Scientist: The target is the lipoyl-binding domain of glycine cleavage system H protein from Herpetosiphon aurantiacus.

Target sequence: SAVVGITEHAQRELGDVVFVELPDVGKSFEVGEPFGTVESVKAVSEIYAPLSGEITEINNEVVDSPELVNEDPYGEGWLAKFS

Starting minibinder: SNSSFYSEEELEILKKVQENMIEIRLLVLKIRKKYKGSKNEKKIRKKVYSIIKKAVKPRRSAAKKPSEKDIAKLKALIKILKKILN

The predicted pose of the binder on its target:
Amino acid sequence: SAVVGITEHAQRELGDVVFVELPDVGKSFEVGEPFGTVESVKAVSEIYAPLSGEITEINNEVVDSPELVNEDPYGEGWLAKFS
Amino acid sequence: SNSSFYSEEELEILKKVQENMIEIRLLVLKIRKKYKGSKNEKKIRKKVYSIIKKAVKPRRSAAKKPSEKDIAKLKALIKILKKILN
């Protein structure tokens, strides 16, 4: 299983995150397949599945408050969990 | 993708799409700051989310086959966001 987010370095390079799009819980992806999107003012970043598996959780707080990705990338700024 | 797959006209459309997406994203940030801590914050965030989500389709469509219709859709969303901000 895995918890997916972006790194402190990546959030600094992206800048202010304005939009996060994540799939529904229960959707399956192959390793390396894009499963979500993070948009900042200047850029769009695809987020890729770290393993083949199913989305078991999404962080609805980040969908509602995308700035959490910048403010707390390793805590409240997580994106999705895979099994 | 790379620029070798687009005509000069198509590249100009893509530039305008990018410019309009940047404007949308900046407006979203301004609206979120304006309404932070207000009693309408959650309602406004939900409305803004709906608008920025609607921008995804014309952005992706333009990447596949650039069209002036994509620019028009984004400009319509900009008008809505400006109304919310004012």
């Amino acid at each position: 299983s895995a918890v997916v987010g972006i790194t402190e370095h990546a959030q600094r390079e992206l800048g202010d995150v304005v939009f996060v799009e994540l799939p529904d819980v229960g959707k399956s992806f192959e390793v390396g397949e894009p499963f979500g999107t993070v948009e900042s003012v200047k850029a769009v970043s695809e987020i890729y599945a770290p393993l083949s598996g199913e989305i078991t959780e999404i962080n609805n707080e980040v969908v509602d408050s995308p700035e959490l990705v910048n403010e707390d990338p390793y805590g409240e700024g997580w994106l999705a969990k895979f099994s | 993708s790379n620029s070798s797959f687009y005509s000069e006209e198509e590249l100009e459309i893509l530039k305008k799409v990018q410019e309009n997406m940047i404007e949308i994203r900046l407006l979203v940030l301004k609206i979120r700051k304006k309404y932070k801590g207000s009693k309408n914050e959650k309602k406004i965030r939900k409305k803004v989310y709906s608008i920025i989500k609607k921008a995804v389709k014309p952005r992706r469509s333009a990447a596949k086959k650039p069209s002036e219709k994509d620019i028009a859709k984004l400009k319509a969303l900009i008008k809505i966001l400006k109304k919310i901000l004012n």

Colleague: The structures and binding effects here, however plausible, are computed rather than measured.

Scientist: The first step changes the binder's Y to R at position 49 and S to K at position 67. Y49, in helix 2, rests on target F19 and V63, while loop residue S67 has no steady contact. How would this change the interaction?

Colleague: It is predicted to strengthen it, so both substitutions carry forward. R49 keeps that packing and adds a hydrogen bond to the target's V20 backbone. K67 stays free, making R49 the likelier cause, though neither is tested alone.

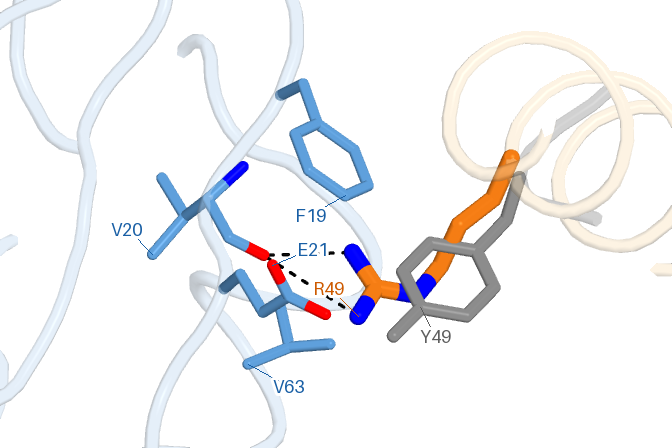
Y to R at position 49, with the old side chain gray, the new one orange, and target F19, V20, E21 and V63 blue. In every panel, a dashed line is a polar contact in that particular model; only those that persist from model to model count as bonds in the text.

Scientist: Next is V to A at position 48, a helix 2 site without steady target contact. Does this variant lose affinity?

Colleague: No, it gains predicted affinity and becomes the best design so far. A48 makes no lasting contact either. Binder V56 settles onto target F19 while other contacts lapse, so the gain has no clear explanation.

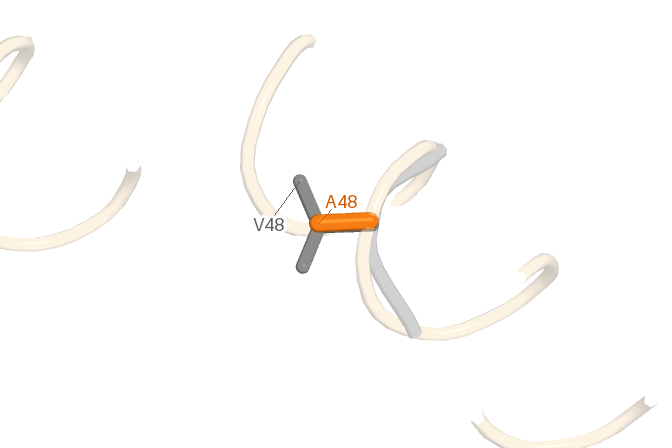
V to A at position 48, with no target residue close enough to draw.

Scientist: Binder R32, in helix 1, hydrogen-bonds to the target's V17 backbone and lies against E67, forming a salt bridge. Would R to Y at position 32 make a poorer binder?

Colleague: No, it is modelled as about as good, and R32 stays. Tyrosine packs against target V18 and P66 and bonds to the V18 backbone, which may offset the lost charge pair.

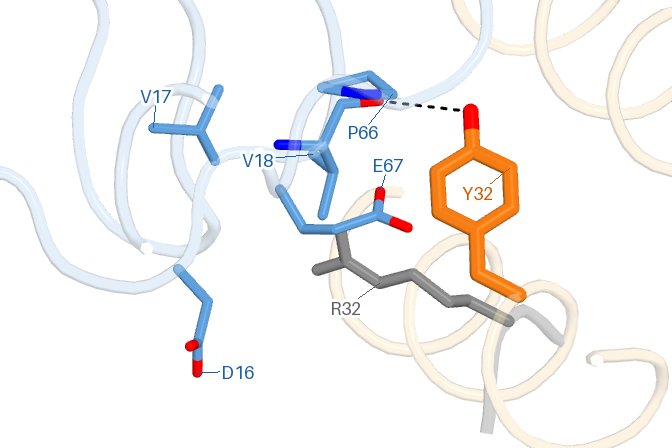
R to Y at position 32, beside target V17, V18, P66 and E67.

Scientist: Combine R to Y at position 32 with V to I at position 28, where the helix 1 valine only grazes target V18. What is the predicted consequence?

Colleague: Decline. Both new residues sit against target V18, but binder V56 leaves target F19. Since tyrosine alone is tolerated, the bulkier isoleucine probably disturbs the fit in this pairing.

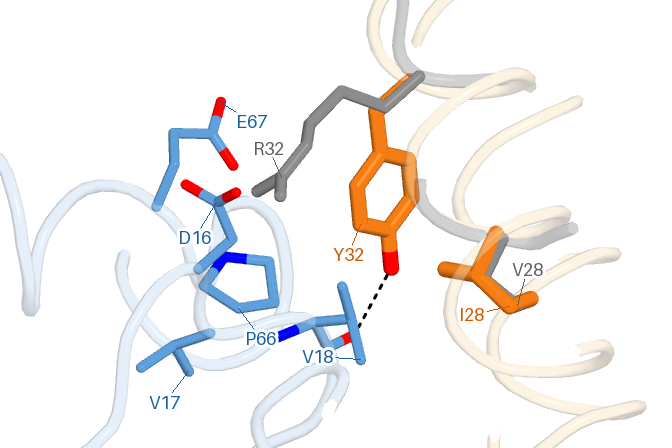
R to Y at position 32 and V to I at position 28, near target V18, P66 and E67.

Scientist: Summarise the effect of R to N at position 32, replacing the arginine that holds target V17 and E67.

Colleague: Greatly reduced predicted binding. Asparagine only brushes target V18 and P66, and binder R25 and R49 lose backbone bonds to target V41 and V20. It seems too short, and new salt bridges from binder K36 do not compensate.

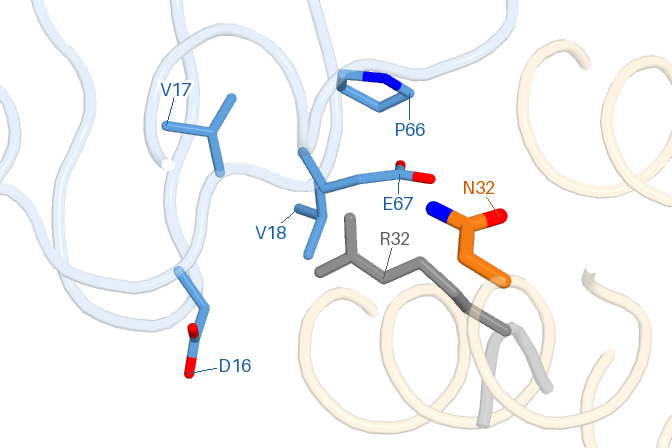
R to N at position 32, with target V17, V18, P66 and E67.

Scientist: Binder R59, in helix 2, forms a salt bridge with target E39 and leans on V44. Briefly, what is the expected effect of R to L at position 59?

Colleague: It is expected to diminish binding sharply. No reliable bound arrangement emerges, so I can only infer that losing the charge opposite E39 is costly.

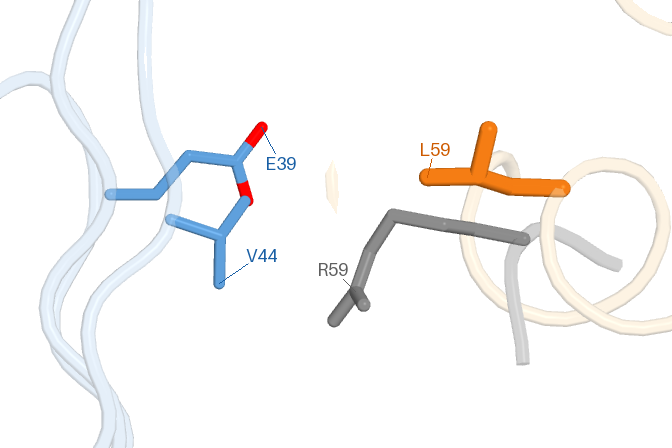
R to L at position 59, beside target E39 and V44.

Scientist: On the same helix, R45 forms a salt bridge with target E67. How would R to H at position 45 change the interaction?

Colleague: It would weaken it greatly, by prediction. Histidine scarcely reaches target D64, and binder R32 also lets go of target V17 and E67. A shorter, mostly neutral side chain apparently cannot sustain this charged patch.

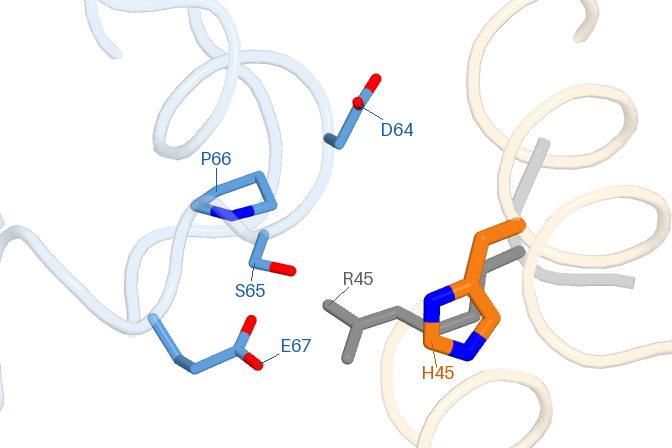
R to H at position 45, near target D64, S65, P66 and E67.

Scientist: Binder R49 touches target F19 and V63 and bonds to the V20 backbone. Does R to I at position 49 cost affinity?

Colleague: Yes, much predicted affinity is lost. Isoleucine meets target F19 and D64, but its side chain cannot donate a hydrogen bond to V20. Packing alone seems a poor replacement.

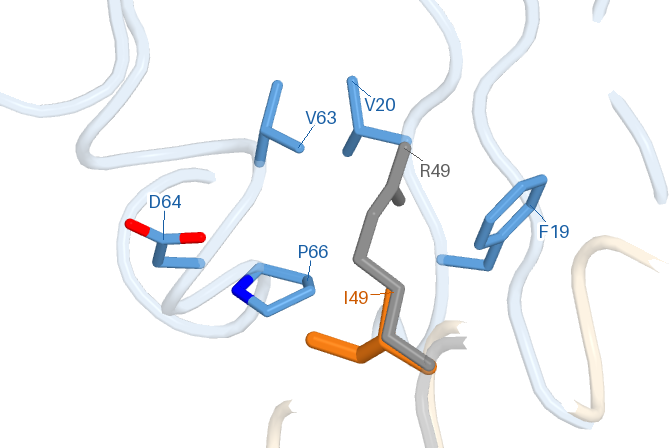
R to I at position 49, with target F19, V20, V63 and D64.

Scientist: Suppose that same arginine changes instead from R to E at position 49. Would the binder be poorer?

Colleague: Yes, it is computed to be far poorer, with no dependable placement on the target. Glutamate cannot donate that bond either, and the target's nearby D64 may repel it.

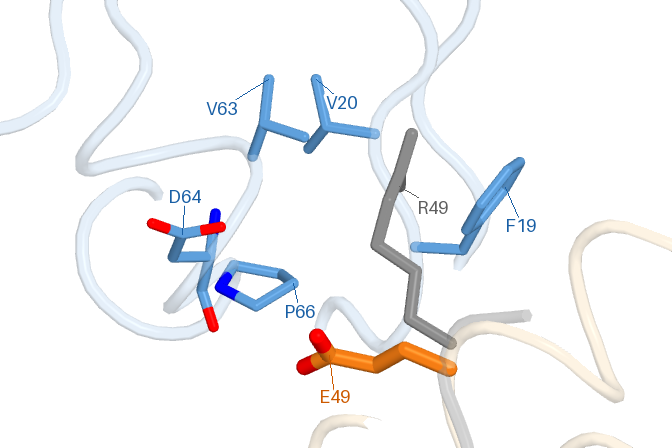
R to E at position 49, with target F19, V20, V63 and D64.

Scientist: Binder I22, in helix 1, just skims target V41. What effect is predicted for I to Y at position 22?

Colleague: None, or nearly so, and I22 stays. Tyrosine lies more fully against V41, but binder R25 loses its bond to that residue's backbone, perhaps an even trade.

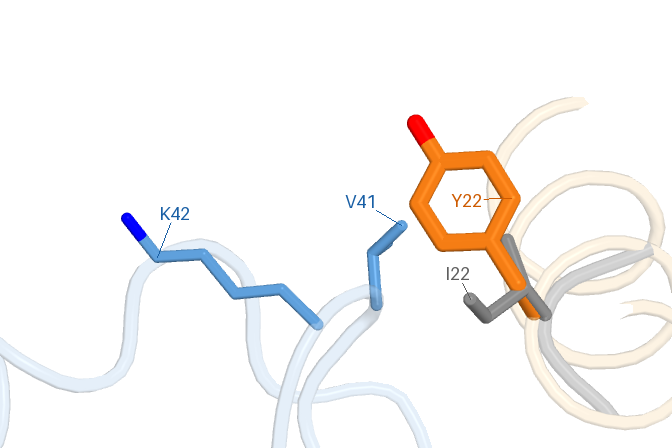
I to Y at position 22, beside target V41 and K42.

Scientist: Back at the arginine linking target V17 and E67, how would you summarise R to M at position 32?

Colleague: Much reduced binding in the model. Methionine contacts target V18 but replaces neither polar link, and backbone bonds to target V41 and V20 vanish elsewhere. Unlike tyrosine, it offers no broad ring or hydrogen-bond donor, which may explain the difference.

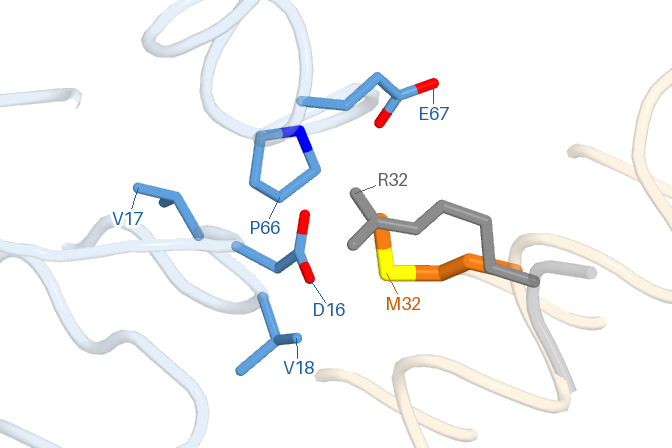
R to M at position 32, near target V17, V18 and E67.

Scientist: Binder K15, in helix 1, has no stable partner on the target. What is expected from K to A at position 15?

Colleague: It is expected to enhance binding, and joins the best design so far. The contacts are unchanged and do not explain why. Alanine favors helices, so it might steady the binder's fold.

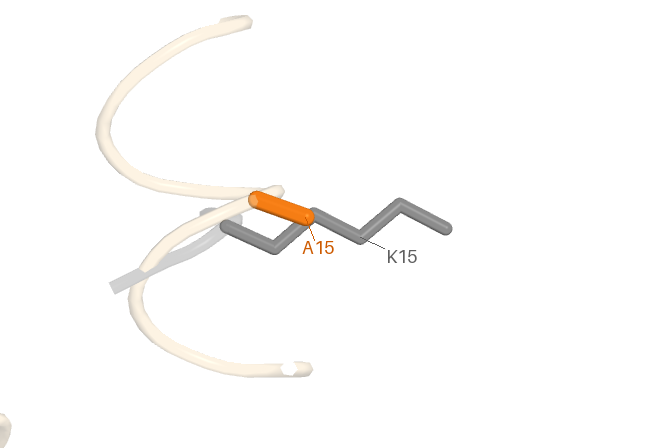
K to A at position 15, with no target residue near enough to show.

Scientist: This step pairs R to H at position 32 with R to V at position 49. The first arginine holds target V17 and E67, the second F19, V20 and V63. How would the interaction change?

Colleague: It is predicted to weaken severely, and the bound arrangement becomes uncertain. Both replacements probably lack the reach for the original polar links, though their shares of the loss cannot be separated.

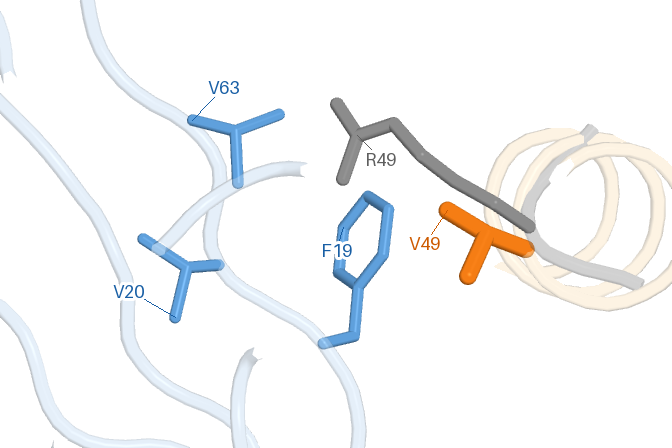
R to V at position 49, with the variant laid onto the earlier design's pose beside target F19, V20 and V63.

Scientist: Binder E8, early in helix 1, has no persistent target contact. Does E to P at position 8 lose affinity?

Colleague: No, predicted affinity is roughly preserved, and E8 stays. Proline does not engage the target either. It often breaks helices, but may be tolerated this near the start of one.

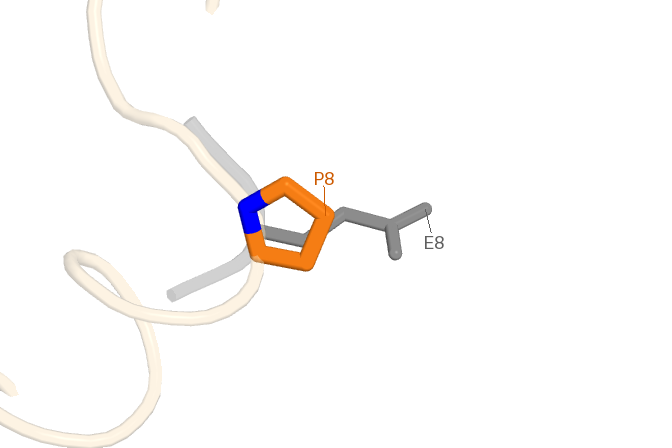
E to P at position 8, with no target residue within drawing range.

Scientist: Suppose R to I at position 59 replaces the arginine against target E39 and V44. Is that a poorer binder?

Colleague: Yes, far poorer by prediction. Isoleucine finds no steady contact. Together with the leucine result, this suggests that the site needs reach and positive charge.

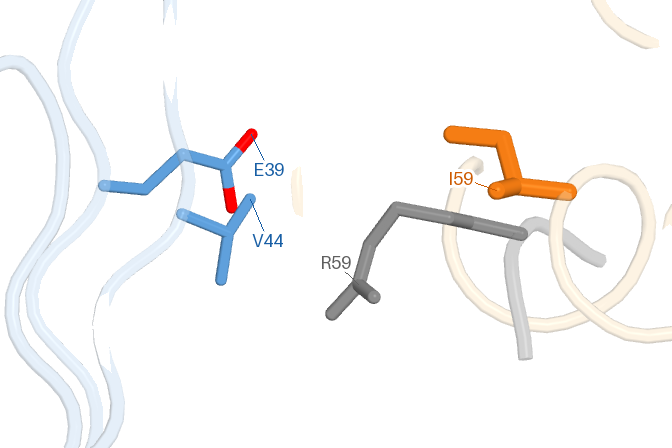
R to I at position 59, beside target E39 and V44.

Scientist: Take L to F at position 29 with R to Y at position 32. L29, in helix 1, rests on target D16 and V18, and R32 holds V17 and E67. A verdict on the modelled consequence?

Colleague: Decline. Phenylalanine adds contact with target V41, and tyrosine sits on V18 and P66 without a backbone bond. Binder R25 loses its bond to target V41, and binder R59 comes off target V44. Tyrosine alone is neutral in the earlier step, so the extra ring may shift the fit, but phenylalanine is not tested separately.

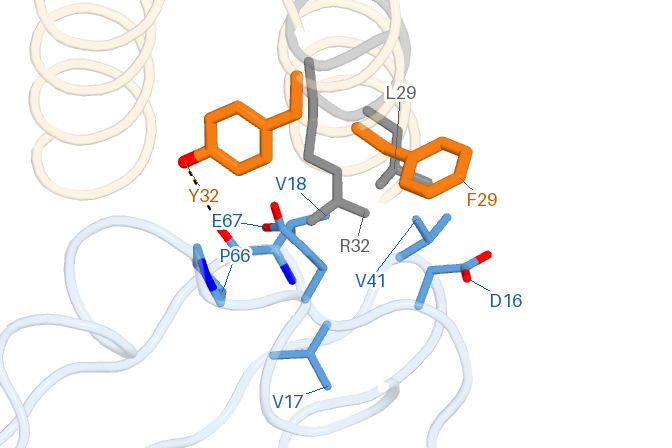
R to Y at position 32 and L to F at position 29, near target D16, V18, V41, P66 and E67.

Scientist: Which design is best overall?

Colleague: The one carrying K to A at position 15, V to A at position 48, Y to R at position 49 and S to K at position 67. It is predicted to bind far better than the start, with a confidently modelled interface.

Final sequence: SNSSFYSEEELEILAKVQENMIEIRLLVLKIRKKYKGSKNEKKIRKKARSIIKKAVKPRRSAAKKPKEKDIAKLKALIKILKKILN

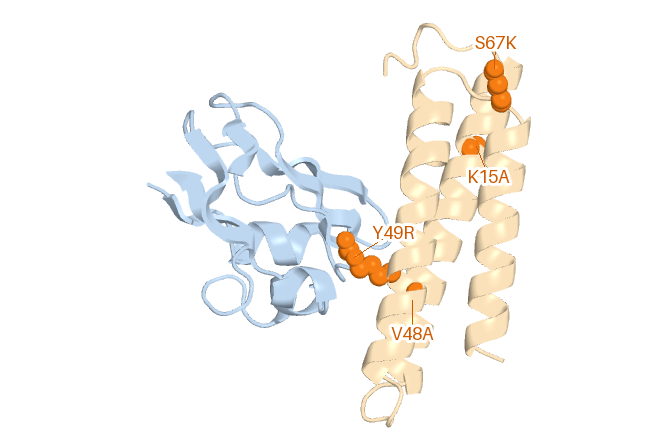
The final complex, with the target pale blue, the binder pale orange and side chains that differ from the start as orange spheres.

Scientist: What does this target want from a binder?

Colleague: The predictions favor hydrophobic packing combined with long, positive side chains that reach acids and exposed backbone. Binder L26 covers target V41, binder L29 covers target D16 and V18, and binder I52, K53 and V56 gather around target F19.

Arginines supply the polar links. Binder R25 and R59 pair with target E39, and binder R32 and R45 with target E67. Binder R25, R32 and R49 also bond to the target's backbone at V41, V17 and V20, respectively.

The predictions argue against shortening or neutralising the arginines at 45, 49 and 59, or reversing the charge at 49. At 32, tyrosine is the only tolerated replacement tried, and not alongside extra bulk at 28 or 29. Away from the interface, they favor alanine at 15 and 48, so positions that make no steady target contact deserve attention too.